Interviewer: What is the target, and where does the binder sit?

Designer: It is a tetratricopeptide repeat protein from Microbulbifer, possibly a single domain. A 92-residue minibinder lies against a mostly helical surface that mixes charged and nonpolar side chains.

Interviewer: The target sequence is: MNLRYLCANHRQWLIDNTDRAEQAWLDWMERGRMLCEEGNHSEAIPYLGCAFDVAGMLLTREWPSYAVSATRFSDSAAQLMAAYRNQGDEKHHHYLLVGASSVLARQLGDRDKQQLAADCISALYSDGDGKPELLLAGEKPVSHGGASLQLH

The starting binder is: NPGKPSYSSKVFILFFWRQSDELLEKYGDEDLREKVEELRERLKRYIEYRKAGDRVSAAEEKDEMAKIAEKIAEKFGGDSEVEEFIAVVRAL

Designer: Every structure and binding verdict here is computed, not measured.

Interviewer: Would tyrosine in place of Arg55, in binder helix 3, be preferred over the starting design?

Designer: No, predicted binding is similar, so Arg55 stays. Its salt bridges to target Glu30 and Glu37 give way to a glancing touch on Glu37. New packing by binder Trp17 may compensate.

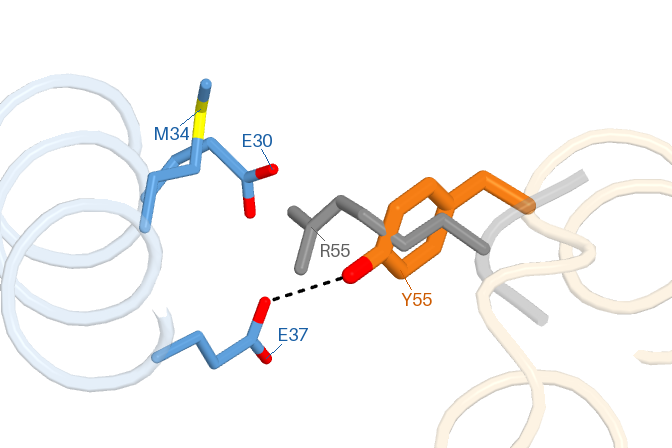
Tyrosine (orange) replaces Arg55 (gray), with target Glu30, Met34 and Glu37 in blue. Only one of the repeated predictions is pictured each time, with dashes for its possible hydrogen bonds; the text counts only contacts that most of the models share.

Interviewer: Assume lysine in place of Arg18, in helix 1. Does predicted binding drop?

Designer: Yes, so Arg18 remains. It packs against target Gln115 and forms a salt bridge with Asp119. Lysine keeps the charge, but this candidate cannot be placed reliably, leaving the cause uncertain.

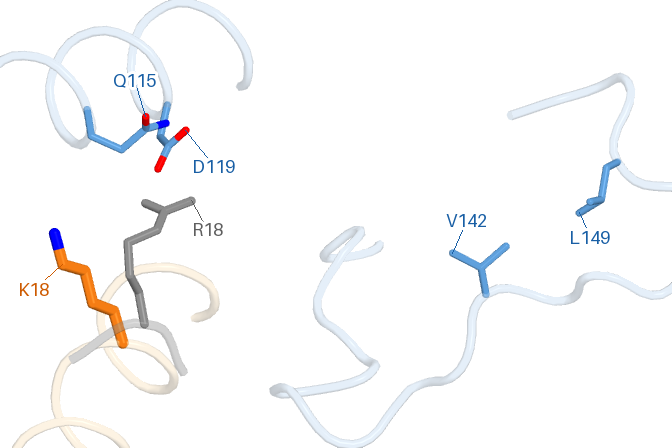
Lysine replaces Arg18, with target Gln115 and Asp119 shown.

Interviewer: Is phenylalanine in place of Tyr7, in helix 1, an upgrade?

Designer: No, it is a predicted sideways move and is not kept. Tyrosine rests against target Arg33 and Asp75; without its hydroxyl, the ring only grazes Asp75 and Gln79. A new hydrogen bond from binder Lys10 to the target's Gly128 backbone may offset that.

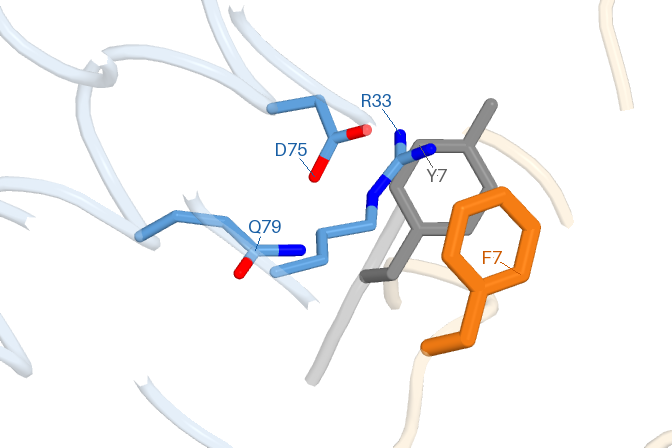
Phenylalanine replaces Tyr7, with the old binder overlaid on the new pose and target Arg33, Asp75 and Gln79 shown.

Interviewer: Would tyrosine in place of Phe15, in helix 1, and aspartate in place of Glu84, in helix 4, hurt?

Designer: No, they are predicted to help, making this the running best. Tyr15 keeps target Leu116 but leaves Ala67. The shorter Asp84 still touches target Ala67, losing hydrogen bonds to its backbone and to Ser65. The gain may come from the shifted pose, which adds packing for binder Val11, Arg18 and Arg55.

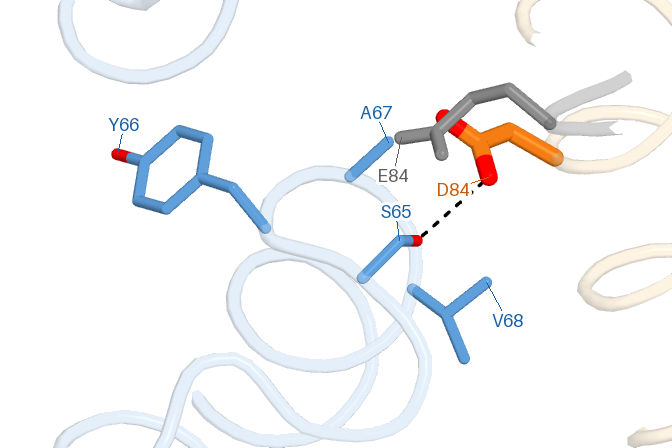
Aspartate replaces Glu84, with target Ser65, Ala67 and Val68 shown.

Interviewer: Say whether valine in place of Leu14, in helix 1, with alanine in place of Val88, in helix 4, hurts or helps.

Designer: The pair hurts predicted binding and is dropped. Leu14 packs against target Asp119, and Val88 against target Val68. Both smaller replacements hardly reach those partners, suggesting a looser fit.

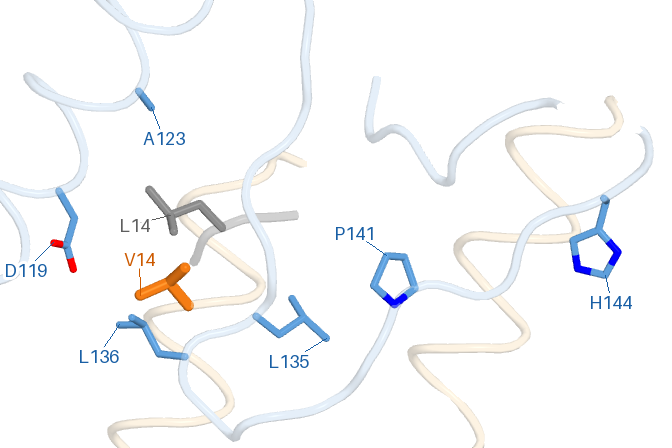
Valine replaces Leu14, with target Asp119, Ala123 and Leu135 shown.

Interviewer: Assess whether valine in place of Ile47, in helix 2, damages binding.

Designer: It doesn't; predicted binding improves, and Val47 is kept. Both side chains meet target Leu136. Trimming a methyl group may let helix 1 settle, since binder Val11 gains packing and a backbone hydrogen bond with target Asp75, and Leu14 reaches target Lys131.

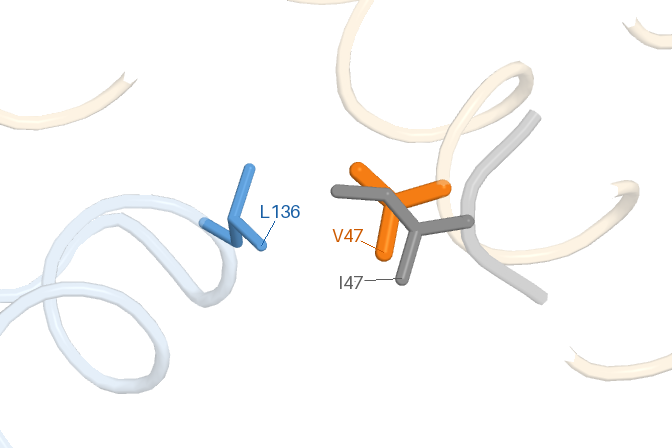
Valine replaces Ile47, with target Leu136 shown.

Interviewer: Would leucine in place of Phe12, in helix 1, and lysine in place of Tyr46, in helix 2, be preferred over the running best?

Designer: Yes, modeled binding is better, and both carry forward. Phe12 only brushes target Thr71 and Asp75, whereas leucine nestles against Thr71. The pose shifts, and binder Ser9 hydrogen-bonds to target Asp75. Position 46 has no lasting contact either way, so leucine seems the likelier contributor, though its effect isn't isolated.

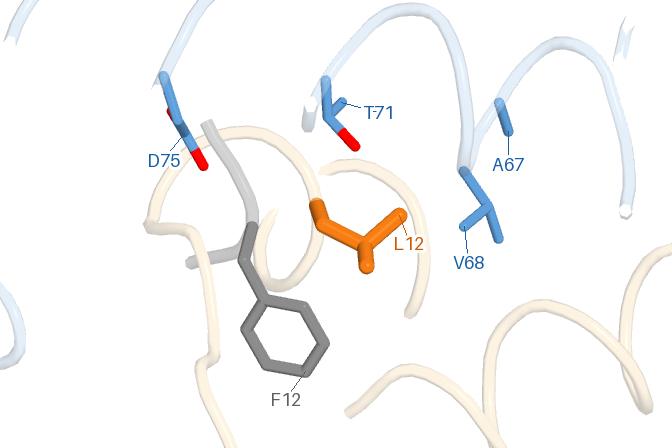
Leucine replaces Phe12, with target Ala67, Thr71 and Asp75 shown.

Interviewer: Assume leucine in place of Ser9 and glutamate in place of Trp17, both in helix 1. Does predicted binding fall?

Designer: Yes, sharply, so neither stays. The binder adopts a different pose, without Ser9's hydrogen bond to target Asp75 or Trp17's packing against target Leu136. A charged glutamate probably suits that leucine poorly, but either mutation could be responsible.

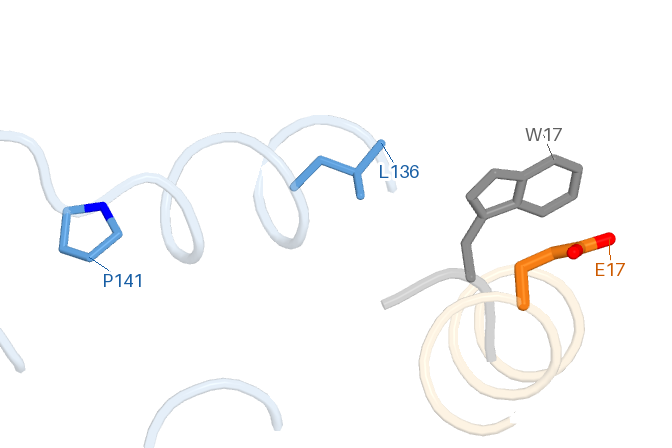
Glutamate replaces Trp17, with target Leu136 and Pro141 shown.

Interviewer: Is phenylalanine in place of Leu12, with aspartate in place of Tyr15, an upgrade?

Designer: No, it is a large predicted downgrade and is discarded. These positions abandon target Thr71, Ala67 and Leu116 for a different pose around target Trp28. Plausibly, aspartate's charge is unwelcome on the nonpolar patch that tyrosine covers.

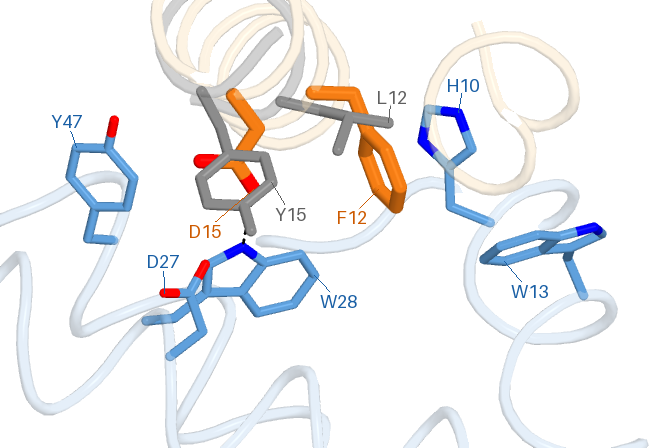
Phenylalanine and aspartate replace Leu12 and Tyr15, with the old binder overlaid on the new pose and target His10, Trp13 and Trp28 shown.

Interviewer: Would proline in place of Val11, with phenylalanine in place of Leu12, hurt?

Designer: Yes, they are predicted to hurt badly, and neither is kept. Proline trades target Thr71 and Asp119 for Ser74, Asp75, Ala78 and Ala123, while phenylalanine spreads onto target Trp25, Arg72 and Asp75. Broader contact need not mean a better fit: proline lacks a backbone amide hydrogen and may distort helix 1.

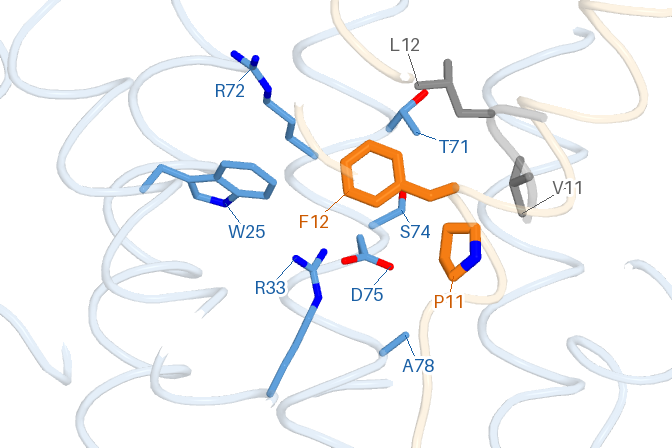
Proline and phenylalanine replace Val11 and Leu12, with target Trp25, Thr71 and Asp75 shown.

Interviewer: Say whether arginine in place of Lys4, in the opening loop, with tyrosine in place of Ala91, in helix 4, hurts or helps.

Designer: They hurt predicted binding greatly and are dropped. Neither residue at position 4 holds a contact. Ala91 sits against target Val68, and tyrosine additionally reaches Trp25 and Arg72. Its bulk may displace the binder, whose Val11 loses target Thr71.

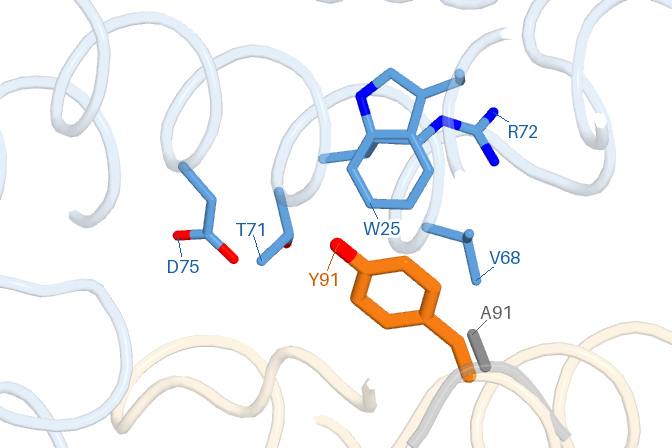
Tyrosine replaces Ala91, with target Trp25, Val68 and Arg72 shown.

Interviewer: Assess whether alanine in place of Val11 damages binding.

Designer: It does; predicted binding suffers severely, so valine stays. Valine spans target Thr71 and Asp119, while alanine reaches only Thr71. The pose shifts, and binder Asp84 loses its current hydrogen bond to target Ser65. Valine's branches apparently help seat the helix.

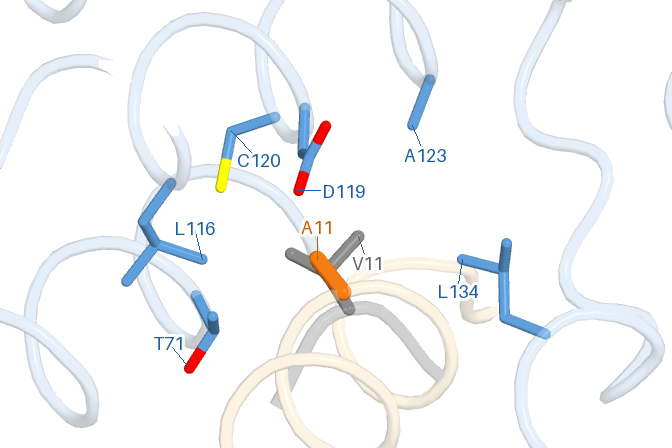
Alanine replaces Val11, with target Thr71, Asp119 and Cys120 shown.

Interviewer: Would glutamate in place of Ser9 be preferred over the running best?

Designer: Yes, it is predicted to bind better and takes over. Serine's hydrogen bond to target Asp75 disappears, and glutamate finds no stable partner. The benefit looks indirect: in the shifted pose, binder Ser6 bonds to Asp75 instead, and binder Tyr7 packs against target Ser122 and Ala123.

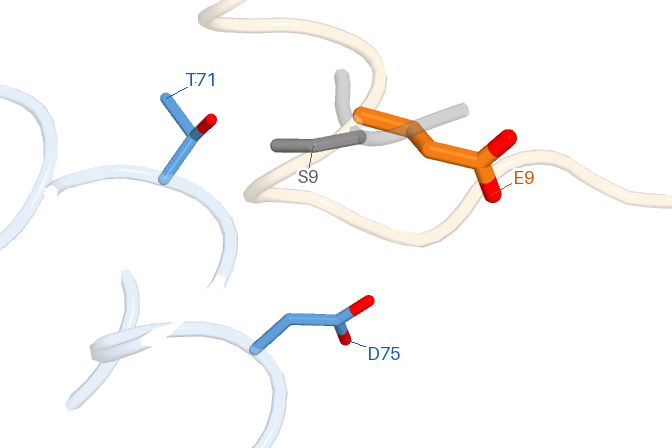
Glutamate replaces Ser9, with target Thr71 and Asp75 shown.

Interviewer: Assume methionine in place of Tyr15. Does predicted binding drop?

Designer: Yes, steeply, so tyrosine remains. Its ring covers target Ala67 and Leu116, which a flexible chain may do poorly. That is tentative, because this candidate has no dependable pose.

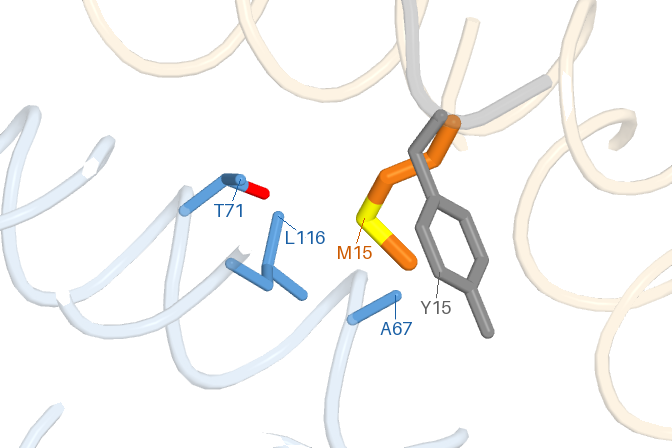
Methionine replaces Tyr15, overlaid on the earlier pose with target Ala67, Thr71 and Leu116.

Interviewer: Is glutamate in place of both Lys10, in helix 1, and Asp84 an upgrade?

Designer: No, it is a major predicted downgrade and is set aside. Reversing Lys10's charge removes its salt bridge to target Glu133 and loosens its contact with Pro132. The longer Glu84 loses the hydrogen bond to target Ser65. Either loss could matter.

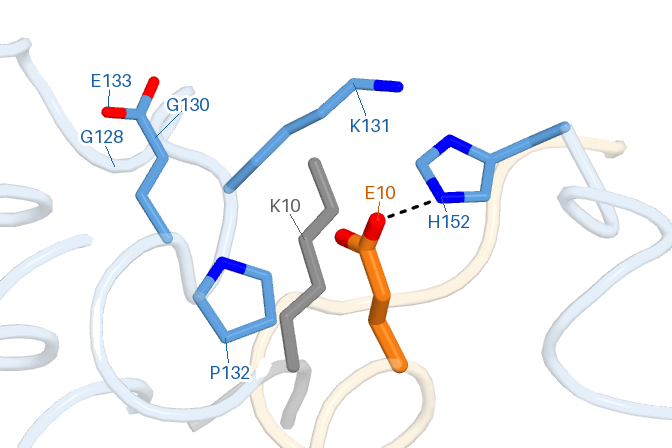
Glutamate replaces Lys10, with target Gly130, Pro132 and Glu133 shown.

Interviewer: Would phenylalanine in place of Lys4 hurt?

Designer: No, little effect is predicted, and the running best stands. Lysine only skims target Glu133, and phenylalanine makes no persistent contact, so this loop position seems peripheral.

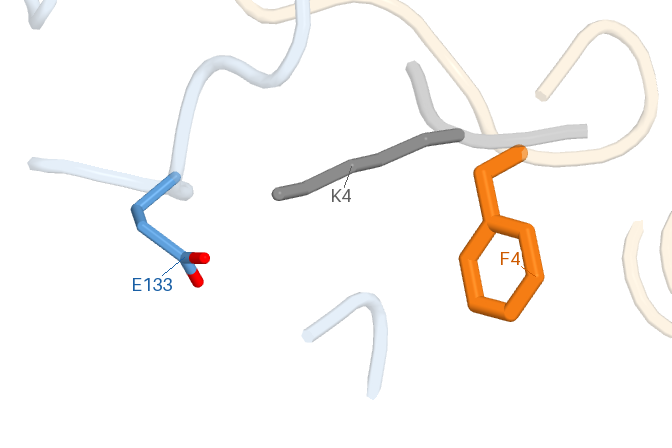
Phenylalanine replaces Lys4, with target Glu133 shown.

Interviewer: Say whether glutamine in place of Arg18, with leucine in place of Val88, hurts or helps.

Designer: They hurt predicted binding heavily, and neither is kept. Arg18 now only grazes target Gln115 and Asp119, and neutral glutamine loses even that. Val88 lightly touches target Ser65, Ala67 and Val68; leucine brushes only Val68. Lost charge or added bulk may drive the accompanying shift, which breaks binder Ser6's bond to target Asp75.

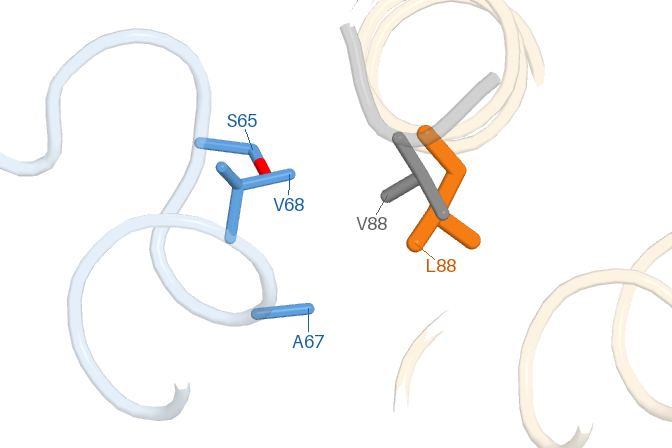
Leucine replaces Val88, with target Ser65, Ala67 and Val68 shown.

Interviewer: Which candidate is best overall?

Designer: The binder carrying Glu9, Leu12, Tyr15, Lys46, Val47 and Asp84. It is predicted to bind far better than the start, with a confidently modeled interface. Its sequence is: NPGKPSYSEKVLILYFWRQSDELLEKYGDEDLREKVEELRERLKRKVEYRKAGDRVSAAEEKDEMAKIAEKIAEKFGGDSEVEDFIAVVRAL

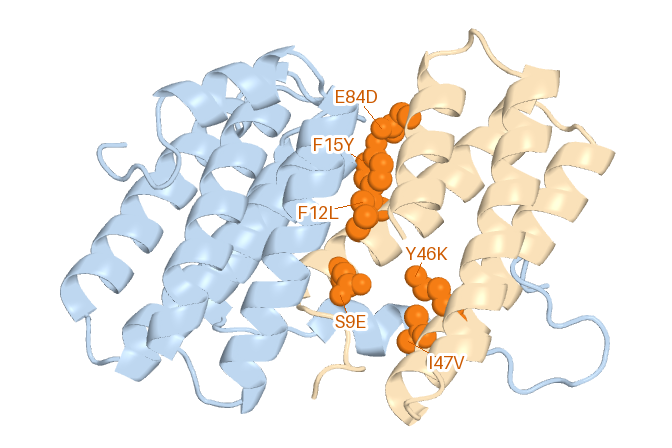
The whole complex shows the target in pale blue, the binder in pale orange and its mutated side chains as orange spheres.

Interviewer: What does this target want from a binder?

Designer: The predictions favor an interface built on helix 1: branched Val11 across target Thr71 and Asp119, aliphatic Leu12 against target Ala67 and Thr71, and aromatic Tyr15 over target Ala67 and Leu116. Binder Tyr7 lays its ring around target Ala123 and Pro132, while positive Lys10 pairs with target Glu133. Short polar side chains, Ser6, Ser8 and Asp84, hydrogen-bond to target Asp75, Ser74 and Ser65, respectively.

They also favor binder Arg18 over lysine, along with Glu9 and Val47, which seem to act indirectly. They disfavor alanine at 11 and methionine at 15. With less certainty, because the mutations come paired, they argue against proline at 11, acids at 10, 15 or 17, shrinking Leu14, resizing Val88, and a bulky ring at 91.